The target was a bacteriophage protein, or possibly one domain of it. Its site was a helical surface where nonpolar side chains lay beside positively charged ones.

Target sequence: MVTGTATVTKMGKGFTAMVSKVQALTKKEVLVGIPQDEAQRPGDGDMVNNAELLYLHTHGVRAPAMRAEMQKSINAGMKYSAAHSLYVQTHGSPAYAIPPRPVLEPAIRDSKAAIGKQVAGAYRAAMRGDMVGAERGLELAGMVAQNAARAWFENPKNKWPPNSQWTIKEKGSDSPLIDTGEMRKSITYVIRDMG

Starting minibinder, 78 residues: MKRFEYTADPDELMEVLDAADELKPGEIIEVVAIGKVSEETVRELKMLLELMISPEVPVEITMDKNEDGNYRVLIRRL

Predicted starting complex, target first:
Amino acid sequence: MVTGTATVTKMGKGFTAMVSKVQALTKKEVLVGIPQDEAQRPGDGDMVNNAELLYLHTHGVRAPAMRAEMQKSINAGMKYSAAHSLYVQTHGSPAYAIPPRPVLEPAIRDSKAAIGKQVAGAYRAAMRGDMVGAERGLELAGMVAQNAARAWFENPKNKWPPNSQWTIKEKGSDSPLIDTGEMRKSITYVIRDMG
Amino acid sequence: MKRFEYTADPDELMEVLDAADELKPGEIIEVVAIGKVSEETVRELKMLLELMISPEVPVEITMDKNEDGNYRVLIRRL
């Protein structure tokens, strides 16, 4: 019985087609964040959209007094880095009006294994020819990542300074308060081609 | 060390993946390419294993030749 020739033809063609499906799946990416098309700016006022709020929450905002003191040193001829170091030496730390509270990167890092499990499952489904299951697996990976990011606000591993919510309050004007709850709900996932 | 033979059959890959899911730290799976399996096909095998083994099972995957001159992939549980 000559099974080798028929087996090789079947294995080669079937396997190549399944590898191509896996490769197509690897060209997709799962992104977590706040999409720009969900952010809007009013025509007047100091409204901060949810994407800008997440950026400020993540990176913090330096205090105006620190900037003003450093600017005096810079105007006197000091380099920015030297003025920064002098400020820190004089005051013990940089001054933040809003301290940094990172969200997306540490949440994804903390959940990397759980996200990766879903992605590996998606690739296994694609190898079996189950492309509906493969796409569902990528959706599950996205949902795990999204939920981890939303939960990070209350996760004790974030080790944020006390008062884990950022609030814009009175600064001598009627600037509106921004609810971090809406910012958290705006965190979502998107699956798209890397192209 | 558990040994599998690979002829570029998807079912063989899935059997290796099932065994990899059960690896304990320090254990090794050897996958030996037999027949007319090219070096490129074995590199594809390595790539597929890297994509399909859950990161909850940390592994090191390497490729070399055995004493018979056949390509092989070693999966070592860390």

All structures and binding effects here were computed rather than measured, so experiments might show something different.

At the start, the binder's first helix touched target F15, R124, M127 and R128, its second helix met F15, V22, Y123, R124 and M127, and the following loop reached A113, G116 and K117. Each design was made from, and compared with, the best one so far, called the reference. Replacements were carried forward only where stated.

Design 1, with E to K at position 44 and L to H at position 48, was predicted to be a far weaker binder than the reference. In the binder's second helix, E44 had grazed target F15, while L48 had rested against F15 and V22. The variant could not be placed reliably. A polar histidine probably suited that greasy patch poorly, though the charge reversal may also have mattered.

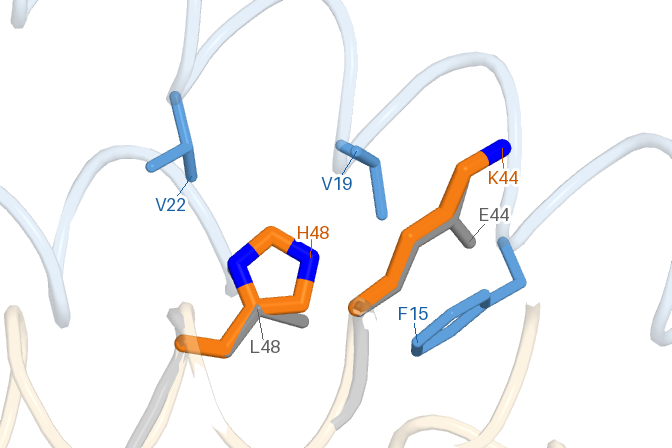
L to H at position 48 and E to K at position 44, laid onto the reference pose, with old side chains gray, new ones orange and target F15, V19 and V22 blue. Dashes in these pictures mark polar contacts in a single prediction; a bond that most other predictions lack is treated as absent in the text.

Design 2 set P to F at position 10 and E to W at position 56 against the reference, and the computed outcome was strongly negative for binding. Binder P10, in the first helix, had touched target F15 and M127, and loop residue E56 had met target A113 and formed a salt bridge with K117. No dependable pose emerged. Both replacements added bulk and one removed a charge, so the cause remained open.

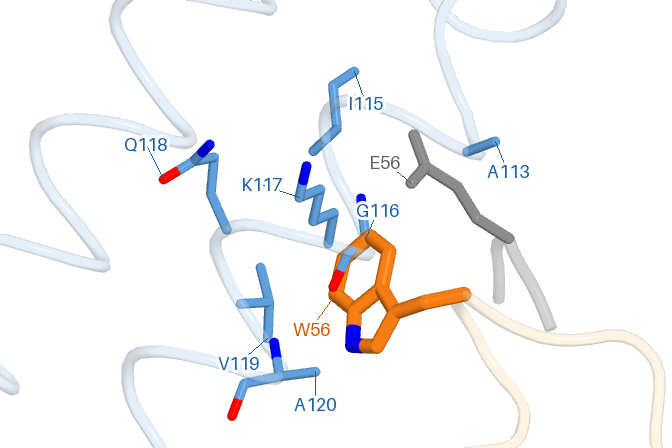
E to W at position 56, laid onto the reference pose near target A113, G116 and K117.

In terms of predicted binding, design 3, with L to V at position 13 and L to Y at position 48, was a large step backward. Binder L13, in the first helix, had leaned on target M127, and binder L48 on target F15 and V22. The new contacts were uncertain, but tyrosine may have been too large or polar for the space leucine had filled.

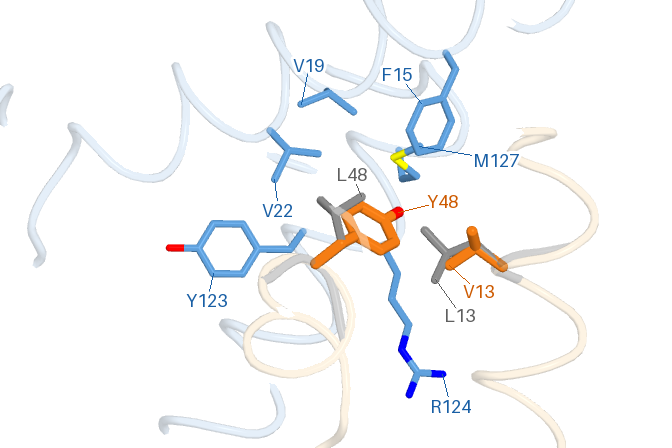
L to Y at position 48 and L to V at position 13, overlaid on the reference pose beside target F15, V22 and M127.

Design 4, with K to G at position 36 and M to G at position 52, was modelled as a much weaker binder than the reference. Binder K36 sat in a loop without lasting target contact. M52, in the second helix, had lain against target V22, Y123, R124 and M127, with a backbone hydrogen bond to R124. The variant had no convincing pose, perhaps because nothing in this sequence made up for the lost methionine packing.

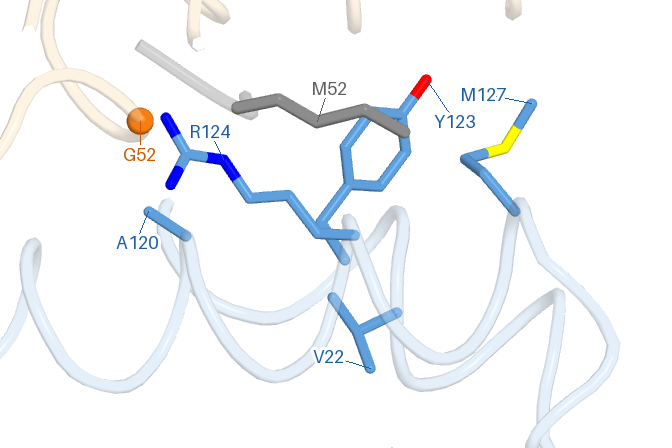
M to G at position 52, with target V22, Y123, R124 and M127.

For design 5, L to F at position 13 and E to Q at position 56, the computed effect on binding was sharply negative. The old side chains had contacted target M127 and the A113 and K117 pair, respectively, and the new ones could not be located with confidence. Glutamine cannot form a salt bridge, and phenylalanine may have crowded the first helix against the target.

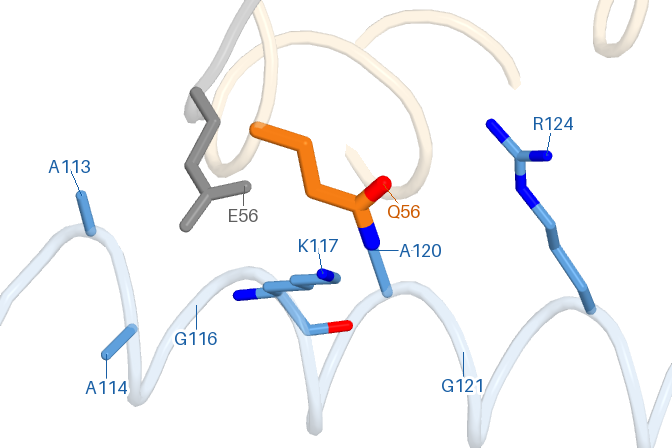
E to Q at position 56, laid onto the reference pose near target A113 and K117.

Design 6, with L to G at position 51 and E to D at position 56, was a major setback in predicted binding. Binder L51, in the second helix, had covered target Y123, and binder E56 had paired with target K117. No reliable pose was found. Aspartate kept the charge, whereas glycine removed a nonpolar side chain and tends to loosen helices, making it the likelier cause.

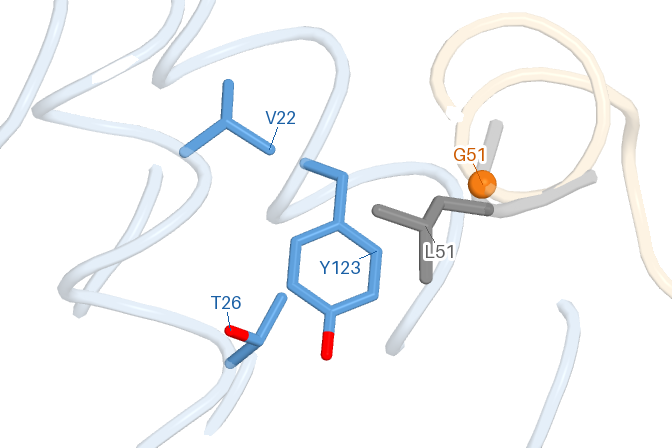
L to G at position 51, overlaid on the reference pose with target V22, T26 and Y123.

As a variant of the reference, design 7, with L to A at position 48 and E to L at position 56, was expected to bind far more weakly. Its placement was unresolved. Alanine offered less surface than leucine to target F15 and V22, and a leucine in the binder's loop could not pair with the charge of target K117. Either loss might have been enough.

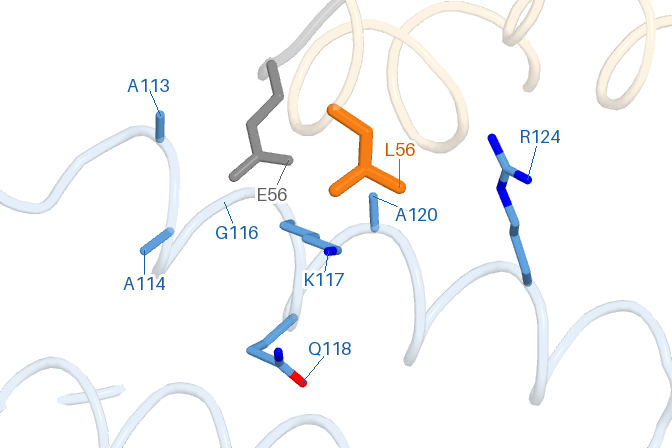
E to L at position 56, laid onto the reference pose beside target A113 and K117.

Design 8 combined L to V at position 13 with K to G at position 36, and the computed outcome was positive for binding. Binder V13 touched target M127 as leucine had, and position 36 still made no steady contact, so the contacts did not explain the gain. A smaller side chain in the first helix or a more flexible loop may have helped. Both replacements were carried forward in the new reference.

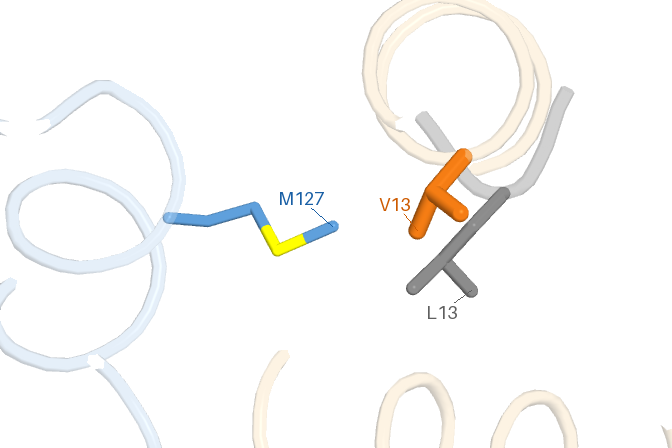
L to V at position 13, with target M127.

In terms of predicted binding, design 9, with A to G at position 8 and M to G at position 52, was an improvement over the reference. Binder loop position 8, previously without steady contact, now brushed target M11 and F15. G52 gave up the methionine's packing against target Y123, R124 and M127 but kept the backbone hydrogen bond to R124. Binder P10 gained target G14, and binder V13 moved from target M127 to F15 and M18.

This sequence differed from design 4 only by G8 and V13, so the effect of G52 evidently depended on its surroundings. The smaller residues together may have let the first helix settle toward target F15 and M18. Design 9 became the reference, with both replacements kept.

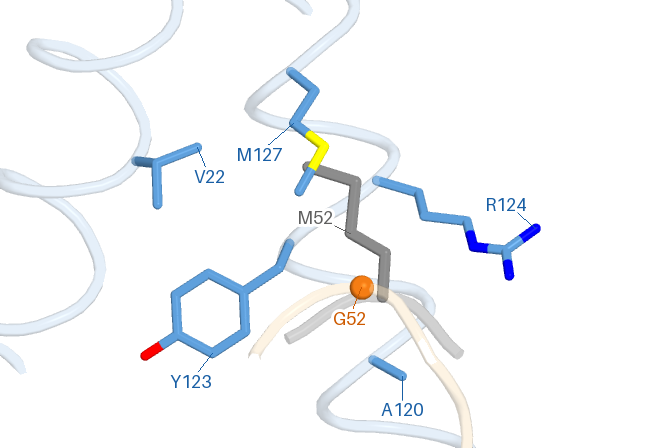
M to G at position 52, shown among target V22, A120, Y123, R124 and M127.

Design 10, with T to M at position 7 and S to M at position 54, was predicted to be a far weaker binder than this reference. Both positions lay in binder loops, where T7 had only skimmed target M11, and S54 target K117 and A120. There was no trustworthy new pose. Long nonpolar side chains may have lacked room where these small polar ones had sat.

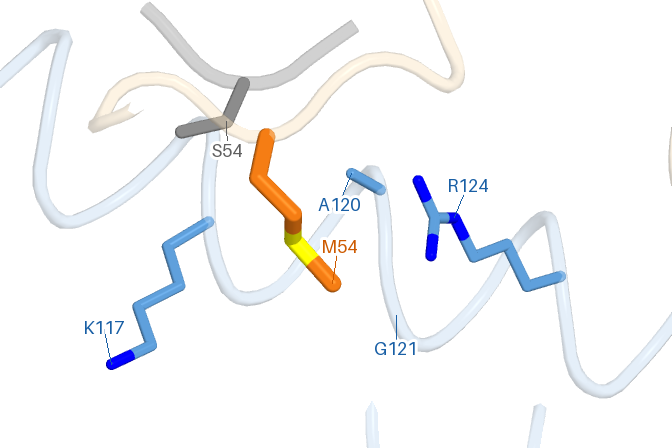
S to M at position 54, with target K117, A120, G121 and R124.

For design 11, G to W at position 52 and S to F at position 54, the computed outcome was heavily negative for binding. The hydrogen bond to target R124 and the light contacts with K117 and A120 disappeared as the binder took a different pose. Its W52 lay against target R62 and H84, with backbone hydrogen bonds to R62 and Y80, and its F54 met target R62, M66, R67 and Y80. The rings probably did not fit the original site, and contacts elsewhere did not compensate.

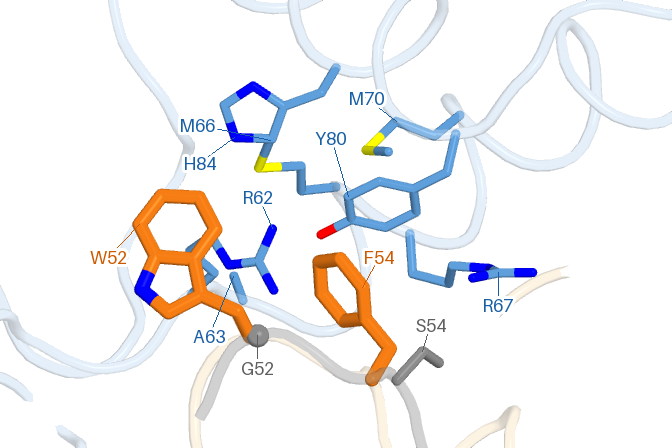
S to F at position 54 and G to W at position 52, with the reference laid onto this design's pose near target R62, M66, Y80 and H84.

Design 12, with Y to F at position 6 and E to Q at position 44, was neither a clear gain nor a clear loss in predicted binding. On the binder's first strand, F6 rested on target F15 as tyrosine had, and binder Q44 kept the glutamate's contacts with target F15 and V19. These contacts apparently needed neither the hydroxyl nor the negative charge. The reference stayed unchanged.

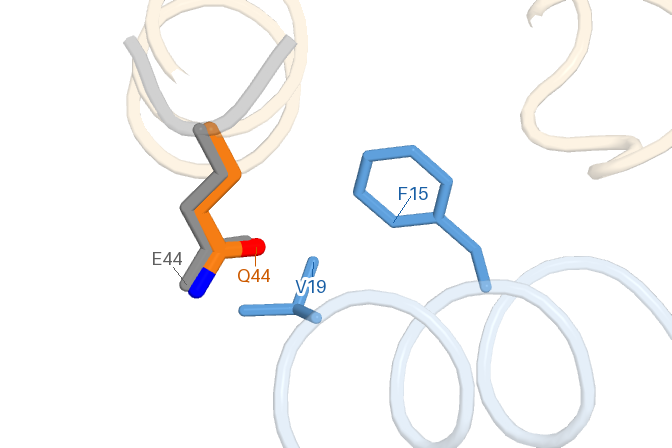
E to Q at position 44, with target F15 and V19.

Design 13, with Y to L at position 6 and L to Y at position 48, was modelled as a much weaker binder. In the reference, binder Y6 touched target F15, and binder L48 was nestled among target F15, M18, V19, V22 and M127. The variant found no reliable position. Tyrosine plausibly overfilled that nonpolar cluster, although losing the ring at position 6 could have contributed.

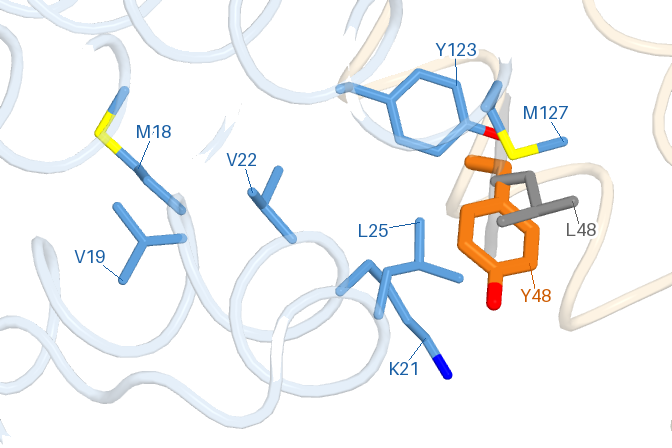
L to Y at position 48, with target M18, V19, V22 and M127.

Design 14 set L to S at position 17 and D to Q at position 18 against the reference, with a strongly negative computed effect on binding. In the binder's first helix, L17 had lain against target R124 and M127, while D18 had only just reached R124. No new contacts could be assigned. Serine was probably too short and polar to stand in for leucine, and removing an acid near the arginine may have added to the cost.

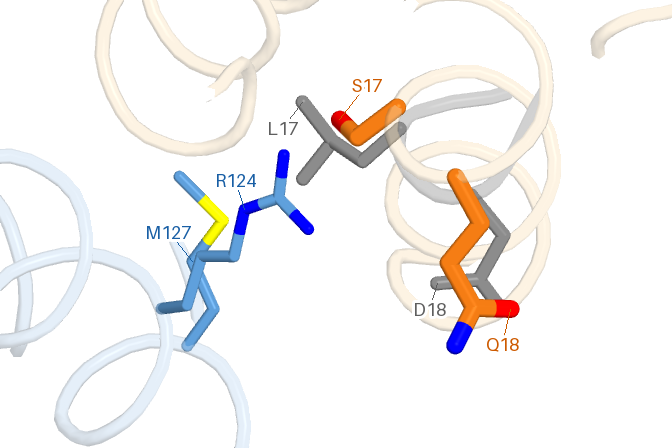
L to S at position 17 and D to Q at position 18, overlaid on the reference pose with target R124 and M127.

In terms of predicted binding, design 15, with Y to F at position 6 and E to D at position 56, was about level with the reference. Binder F6 again preserved the contact with target F15. The shorter D56 lost the salt bridge to target K117 and scarcely reached that residue. This suggested that the bridge was dispensable here, and pointed further toward position 51 as the trouble in design 6. Neither replacement was kept.

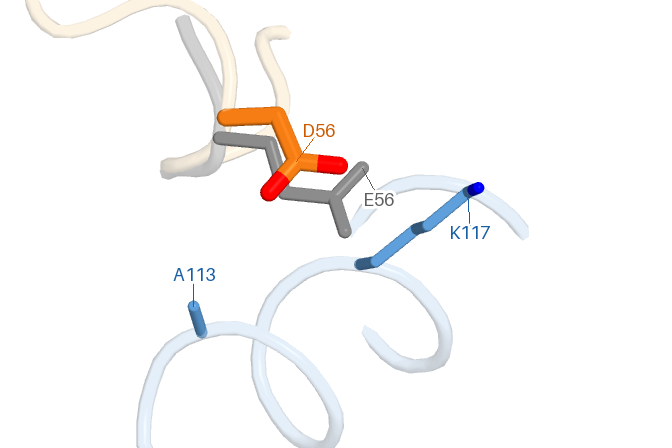
E to D at position 56, with target A113 and K117.

As a variant of the reference, design 16, with V to Y at position 13 and L to Y at position 48, was expected to bind far more weakly. Binder V13 and L48 had shared target F15 and M18, with L48 also reaching V19, V22 and M127. The new pose was uncertain, but two large rings with polar tips were likely more than this patch could accommodate.

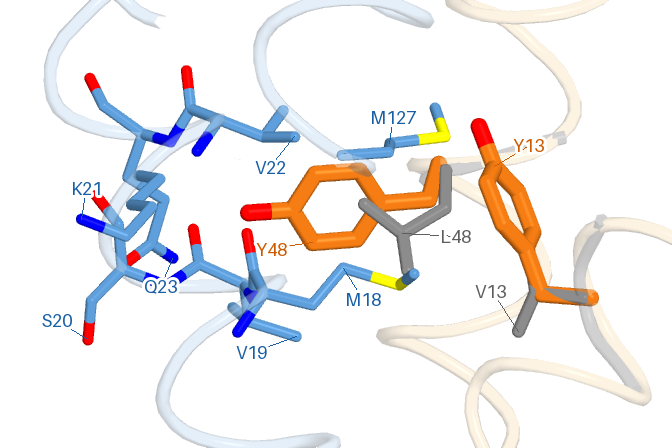
L to Y at position 48 and V to Y at position 13, laid onto the reference pose near target M18, V19, V22 and M127.

For design 17, L to Q at position 17 and L to V at position 51, the computed outcome was severely negative for binding. Binder L17 had contacted target R124 and M127, and binder L51 target Y123. The variant could not be placed with confidence. Glutamine's polarity may have been unwelcome beside the methionine, while valine is shorter than leucine and less suited to a helix.

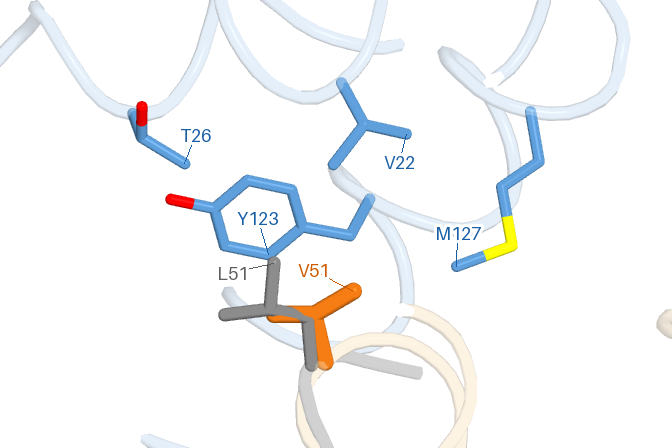
L to V at position 51, overlaid on the reference pose with target V22, T26, Y123 and M127.

The best overall was design 9, predicted to bind far better than the start and modelled with a confident interface. It carried A to G at position 8, L to V at position 13, K to G at position 36 and M to G at position 52.

Final sequence: MKRFEYTGDPDEVMEVLDAADELKPGEIIEVVAIGGVSEETVRELKMLLELGISPEVPVEITMDKNEDGNYRVLIRRL

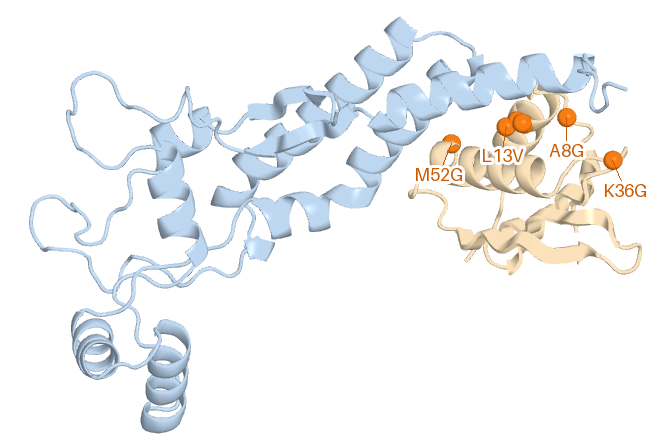
The final complex, with the target pale blue, the binder pale orange and the side chains that differ from the start as orange spheres.

The predictions favored a closely fitted nonpolar face, with binder L48 amid target F15, M18, V19, V22 and M127, binder L17 against target R124 and M127, and binder L51 on target Y123. Binder P10, V13 and M14 extended that face, and either Y or F served at position 6. Target R124 took a salt bridge from binder D21 and a backbone hydrogen bond from binder G52, a glycine favored only in the company of G8 and V13. Position 44 accepted E or Q, and position 56 accepted E or D in the final background.

Because replacements came in pairs, individual roles remained inferences. Within that limit, the predictions favored keeping leucine at binder positions 17, 48 and 51 and a compact nonpolar residue at 13, while avoiding aromatic rings at 13, 48 and 52, polar side chains at 17 and bulky ones at 54.